# Editing a nanobody against a Venturia Lsm domain-containing protein

The target is an Lsm domain-containing protein from Venturia: MDPYTYLMQFVNQTLRIEIHDERFFIGRLKCVDQGCNLILVGTHEYRPPTDVQDQRRLITLGRHPTGHIPYESRFVGLVVIPKTQQRRLELEQQASDTNARAPFQLSPHGDHREPLRLV

The starting nanobody, numbered sequentially along its chain: QVQLVESGGGLVQAGGSLRLSCAASGRTSGISTMAWFRQAPGKEREFVAAVYLRGLADYADSVKGRFTISRDNAKNTVFLQMNSLKPEDTAVYYCAAMRLLTQDLSEEEFAYWGQGTQVTVSS

Structure prediction before any mutation:
Amino acid sequence: MDPYTYLMQFVNQTLRIEIHDERFFIGRLKCVDQGCNLILVGTHEYRPPTDVQDQRRLITLGRHPTGHIPYESRFVGLVVIPKTQQRRLELEQQASDTNARAPFQLSPHGDHREPLRLV
Amino acid sequence: QVQLVESGGGLVQAGGSLRLSCAASGRTSGISTMAWFRQAPGKEREFVAAVYLRGLADYADSVKGRFTISRDNAKNTVFLQMNSLKPEDTAVYYCAAMRLLTQDLSEEEFAYWGQGTQVTVSS
């Protein structure tokens, strides 16, 4: 299956997209072009703290105070993620996984209004 | 965390059929692709079939036309219908799942694995 047809399966789904500078974006996939660039709407940007590597080390050692790394978030609305920036793509949430109506759920279970927890 | 539990394995005569099931539980909302792998005695684990979120599937050449993979997203369950079974299909069959949106079906891309179910095909 070609990459464009594969990605078209996820139009109108909420995606988590990690890019090469360790930021990630959570938004609804609106469009995919033939170059597999992704257009997200309703998008939040998540930026790691400057000491993210130190905090990851503490989590690995079981010594992190909270067990998750606080990312800074901001609303950015409409964003285009070029194919060349797409390091890691995940499906963020589906309403069928919960007993309550929830349009968003961070995967692996960061709140997009709260610092993201490591997987 | 996602847990995968396989069922439906057993002993069957060559030419027979079996249907394997794999139930996913836990945080299943982020599962994109589910797959079956198998490992025969003394061999490396090999890809069998994968089913994408919307039901499209890929198969290993050795099972194409004989096996059918499907999923029920409402029940978070994947199935493998195995027809025209051969002795070389004898293996432990593993259910696997990934969160990634990738078409790379290498076993390294699958984060979650079941315990396996034995399928034995006698001549």

Structures and outcomes here are all computed, with nothing measured in a lab.

## Q103K

Predicted binding after Q103K is much weaker than for the starting design, our current lead. In CDR3, Q103 hydrogen-bonds to the backbone of target M1 and rests against target Y6. With lysine, the model cannot place the nanobody reliably, which suggests that a positive charge is unwelcome beside the target's N-terminus.

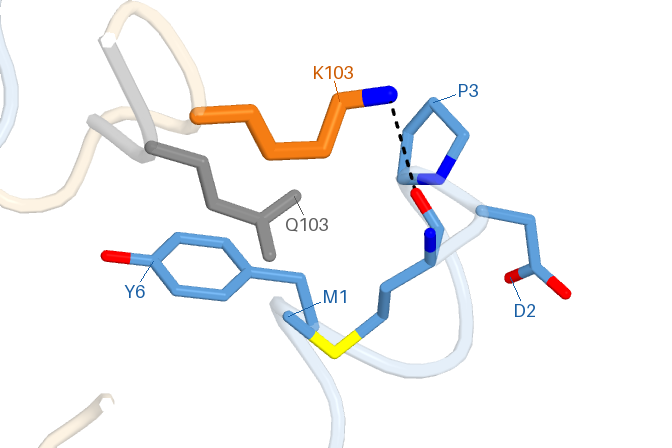
Q103K beside target M1, P3 and Y6, with the old side chain gray, the new one orange and target residues blue. Throughout, dashed lines are the polar contacts of just the one model drawn; a bond that most other predictions lack is treated as absent in the text.

## Y52T

Assuming the binder acquires Y52T, the complex is expected to be far less stable. Y52, in CDR2, lies against target M1 and Y6, whereas the threonine mutant has no dependable binding position. A short side chain probably cannot replace the ring's broad contact surface.

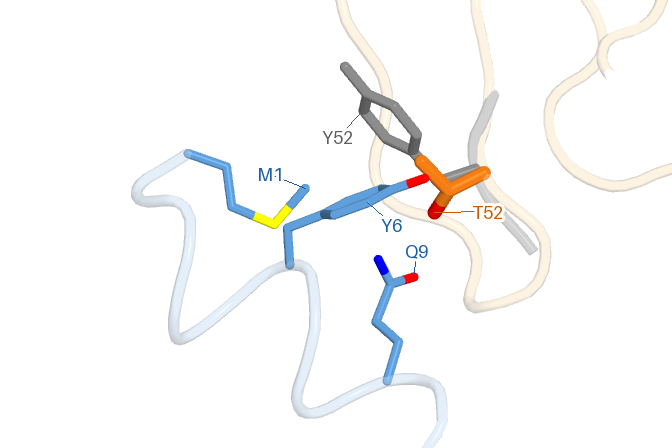
Y52T laid onto the earlier pose, near target M1, Y6 and Q9.

## L101S

According to the structural model, L101S sharply decreases binding. This CDR3 leucine touches target F10, L15, L89 and E90, and makes a backbone-to-backbone hydrogen bond with L89. Serine leaves the docking uncertain. It retains the backbone groups, so the likely problem is putting a small polar side chain in a largely hydrophobic site.

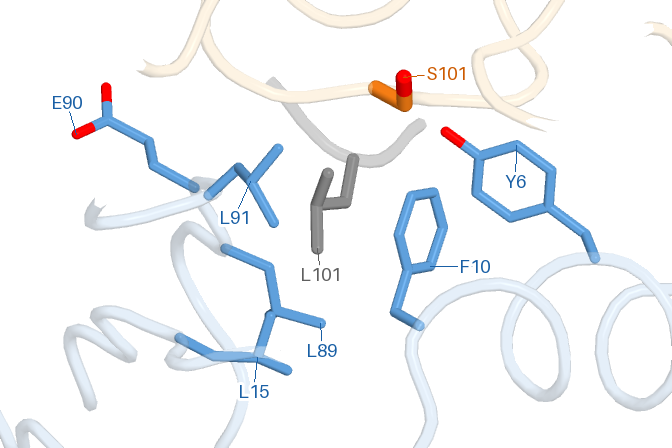
L101S laid onto the earlier pose, among target F10, L15, L89 and E90.

## Y52R

The Y52R mutant is predicted to bind much less strongly than the current lead. The tyrosine's contacts with target M1 and Y6 give way to no well-defined complex. Arginine has plenty of reach, but a flexible, charged chain seems a poor substitute for an aromatic ring here.

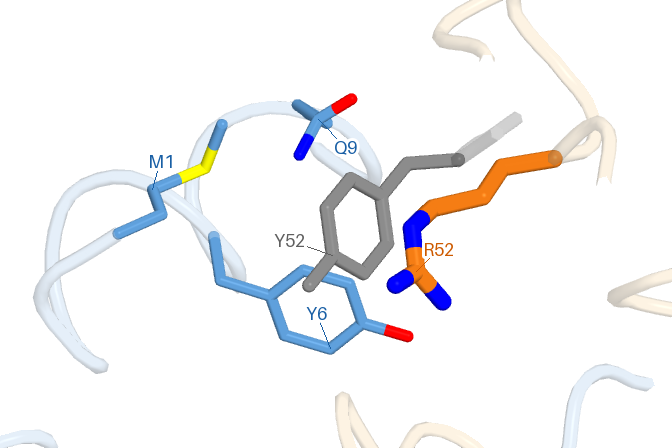
Y52R near target M1, Y6 and Q9.

## L56D/Q103L

What L56D/Q103L produces, in the prediction, is tighter binding, and this mutant becomes the current lead. In CDR2, D56 touches target M1 just as leucine did. L103 gives up glutamine's hydrogen bond to the M1 backbone but makes nonpolar contact with target M1, P3 and Y6. Elsewhere, binder R27 gains a hydrogen bond to target Q93.

Leucine plausibly suits that hydrophobic patch, and aspartate may suit the nearby N-terminal charge. Since the edits arrive together, neither can take the credit alone.

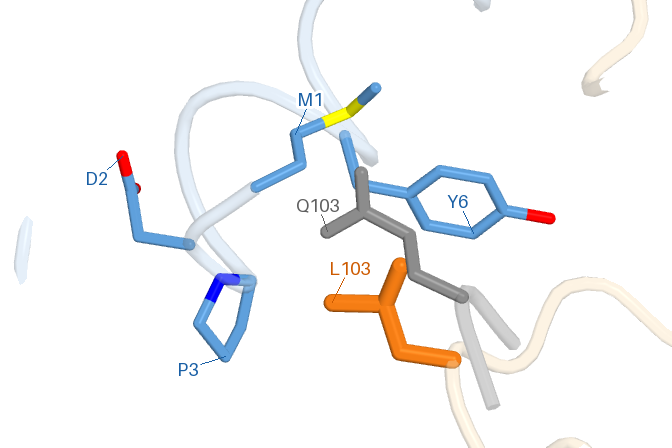
The Q103L edit beside target M1, D2, P3 and Y6.

## L103V/F110Q

For predicted binding, L103V/F110Q falls far below the current lead, and no clear docking emerges. Valine is shorter than leucine and might not span target M1, P3 and Y6. Binder F110, also in CDR3, has no consistent target contact to lose. This pair cannot tell us which edit does the damage.

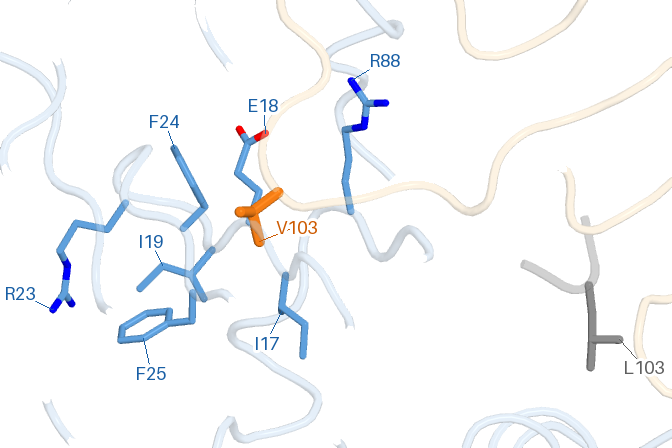
L103V laid onto the earlier pose, with target I17, I19, F24, F25 and R88 drawn.

## L103Y

Modelled binding after L103Y is much weaker. Leucine fits against target M1, P3 and Y6, but with tyrosine the nanobody's placement is unresolved. Taken with the lysine result, this suggests the site prefers a medium-sized, uncharged side chain.

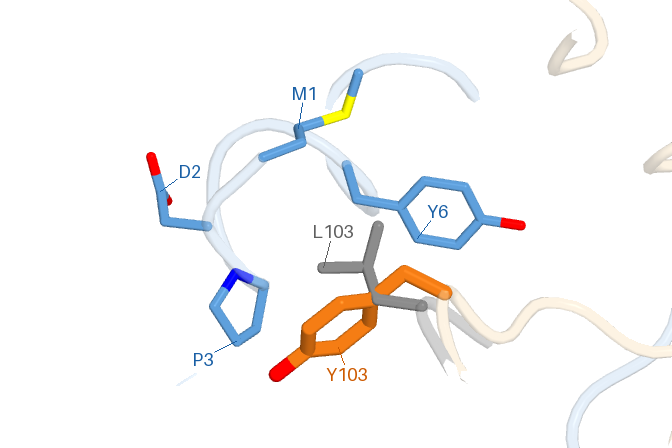
L103Y beside target M1, D2, P3 and Y6.

## T33M

With T33M in the binder, the complex should be far less stable, according to the prediction. T33, in CDR1, only grazes target Y6, yet methionine leaves no reliable binding arrangement. So faint a contact does not explain the loss, though the longer side chain may crowd Y6 or the neighbouring binder loops.

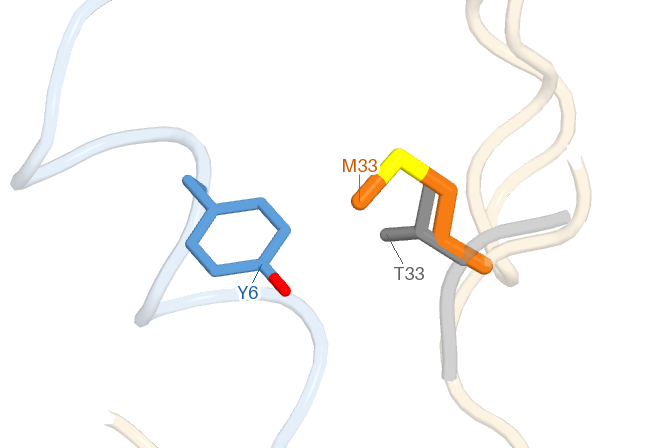
T33M laid onto the earlier pose, near target Y6.

## Y52T with D56 and L103

The model indicates that Y52T greatly decreases binding in this background too. Y52 still lies against target M1 and Y6 in the current lead, and threonine again leaves the docking unsettled. D56 and L103 also touch M1, but apparently cannot make up for the missing ring.

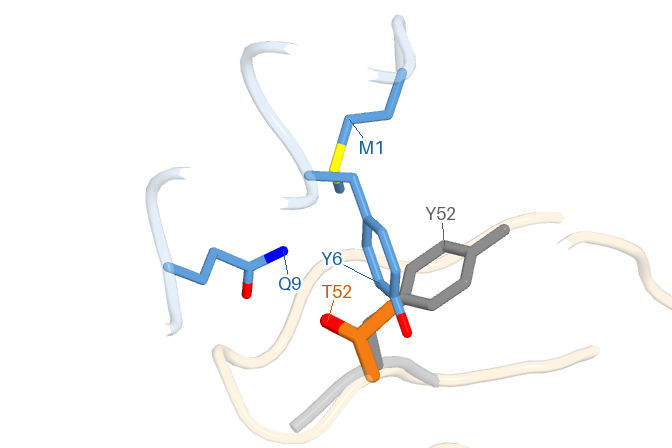
Y52T laid onto the earlier pose, with target M1, Y6 and Q9.

## T102I

It seems from the prediction that the T102I mutant binds far less strongly than the current lead. T102, in CDR3, hydrogen-bonds through its backbone to target Y6, while the isoleucine version has no trustworthy placement. Isoleucine could in principle make the same bond, so its extra bulk or missing hydroxyl may disturb the loop.

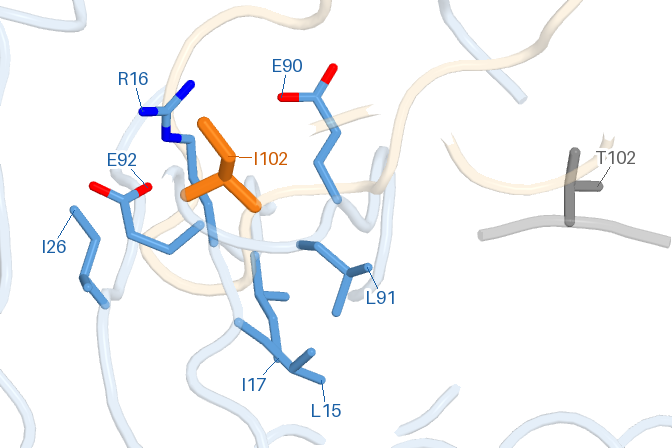
T102I laid onto the earlier pose, with target L15, I17, E90, L91 and E92 drawn.

## F110Q

On its own, F110Q produces much weaker predicted binding. Neither phenylalanine nor glutamine touches the target consistently, yet the nanobody docks differently. Direct contacts do not account for this, but F110 may support the shape of CDR3 from within. This edit could also be enough to explain the L103V/F110Q result, which leaves valine's effect unknown.

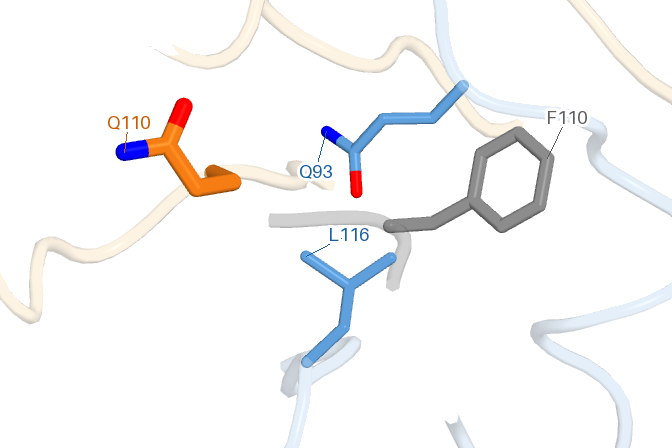
F110Q with the old binder laid onto the new pose, showing target Q93 and L116.

## Y52L

The calculation places Y52L far below the current lead. The model finds no convincing complex once leucine replaces the ring against target M1 and Y6. Threonine, arginine and leucine all fare badly, so hydrophobicity alone seems insufficient, and tyrosine's flat shape or its hydroxyl probably matters.

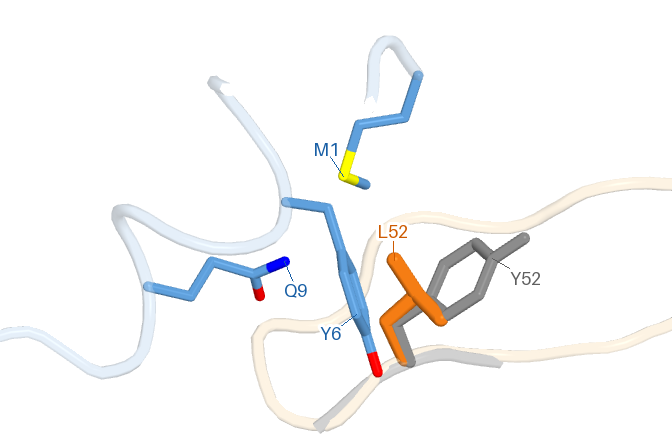
Y52L laid onto the earlier pose, near target M1, Y6 and Q9.

## T102M

Computed binding after T102M is much weaker. The lead's backbone hydrogen bond to target Y6 gives way to an ill-defined complex. Flexible methionine and branched isoleucine are both larger and less polar than threonine, so this position appears to favor something small and polar.

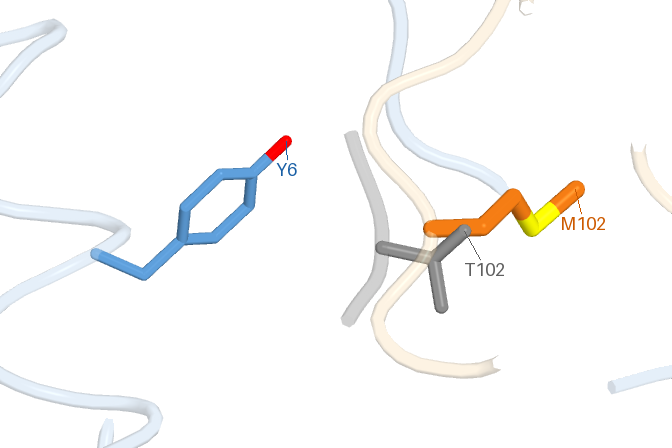
T102M laid onto the earlier pose, near target Y6.

## L100I

If the binder acquires L100I, the complex is predicted to be more stable, and the edit joins L56D/Q103L in the current lead. Both side chains at this CDR3 position rest against target R88, so the contacts do not reveal the reason. Isoleucine's beta-branching favors an extended backbone, which may help the loop lie along the target strand.

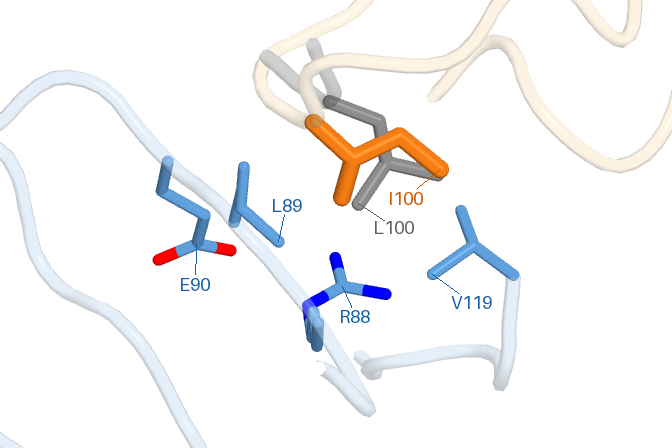
L100I beside target R88, L89 and E90.

## L101I

According to the model, L101I increases binding, and it is carried forward. Like the leucine it replaces, I101 touches target Y6, F10, L15, L89, E90 and L91 and keeps the backbone hydrogen bond with L89.

The nanobody shifts, however, and gains hydrogen bonds elsewhere. The backbones of binder S29 and I31 now bond to target Q94, and binder R99 pairs backbone to backbone with target L91. Unlike serine, isoleucine keeps the site's hydrophobic filling, and its shape may seat CDR3 better along the strand.

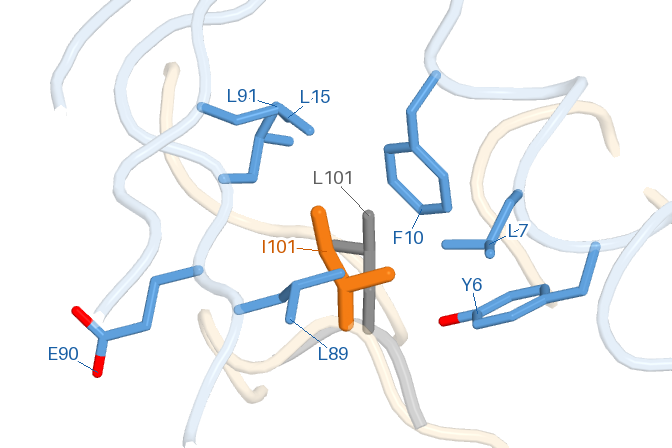
L101I among target Y6, F10, L15, L89, E90 and L91.

## What this target wants from a binder

The best design carries L56D/L100I/L101I/Q103L and is predicted to bind far better than the start, with a confidently modelled interface: QVQLVESGGGLVQAGGSLRLSCAASGRTSGISTMAWFRQAPGKEREFVAAVYLRGDADYADSVKGRFTISRDNAKNTVFLQMNSLKPEDTAVYYCAAMRIITLDLSEEEFAYWGQGTQVTVSS

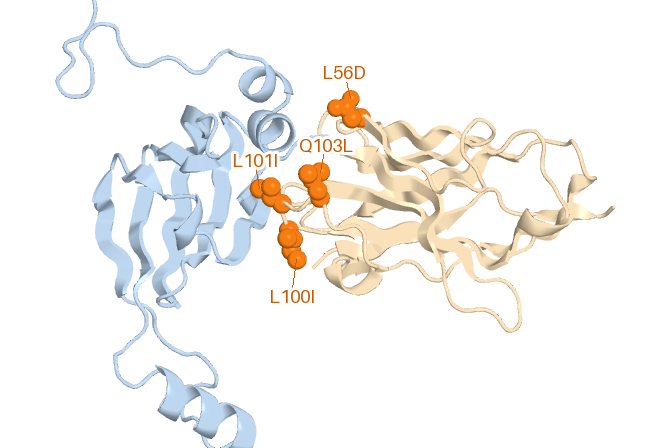
The final complex, with the target pale blue, the binder pale orange and the changed side chains as orange spheres.

The predictions favor a binder that grips both the target's N-terminal helix and its R88 to Q93 strand. Binder position 101 bridges them and wants a branched hydrophobic side chain, with isoleucine the best tried. Isoleucine is also preferred over leucine at 100, against target R88. Backbone hydrogen bonds from binder R99 and I101 hold the strand, supported by a salt bridge from R99 to target E92 and by CDR1 bonds to target Q94.

On the helix side, the predictions favor tyrosine at binder 52, a small polar threonine at 102, and a medium-sized, uncharged residue at 103, where leucine is supported only together with D56. Binder L53 and R54 also contact target F10 and Q9, respectively, though neither is tested here.

The models argue against removing the ring at 52, placing serine at 101, enlarging 33 or 102, and putting lysine or tyrosine at 103. They also favor keeping F110, which shows that a residue can matter without any steady contact with the target.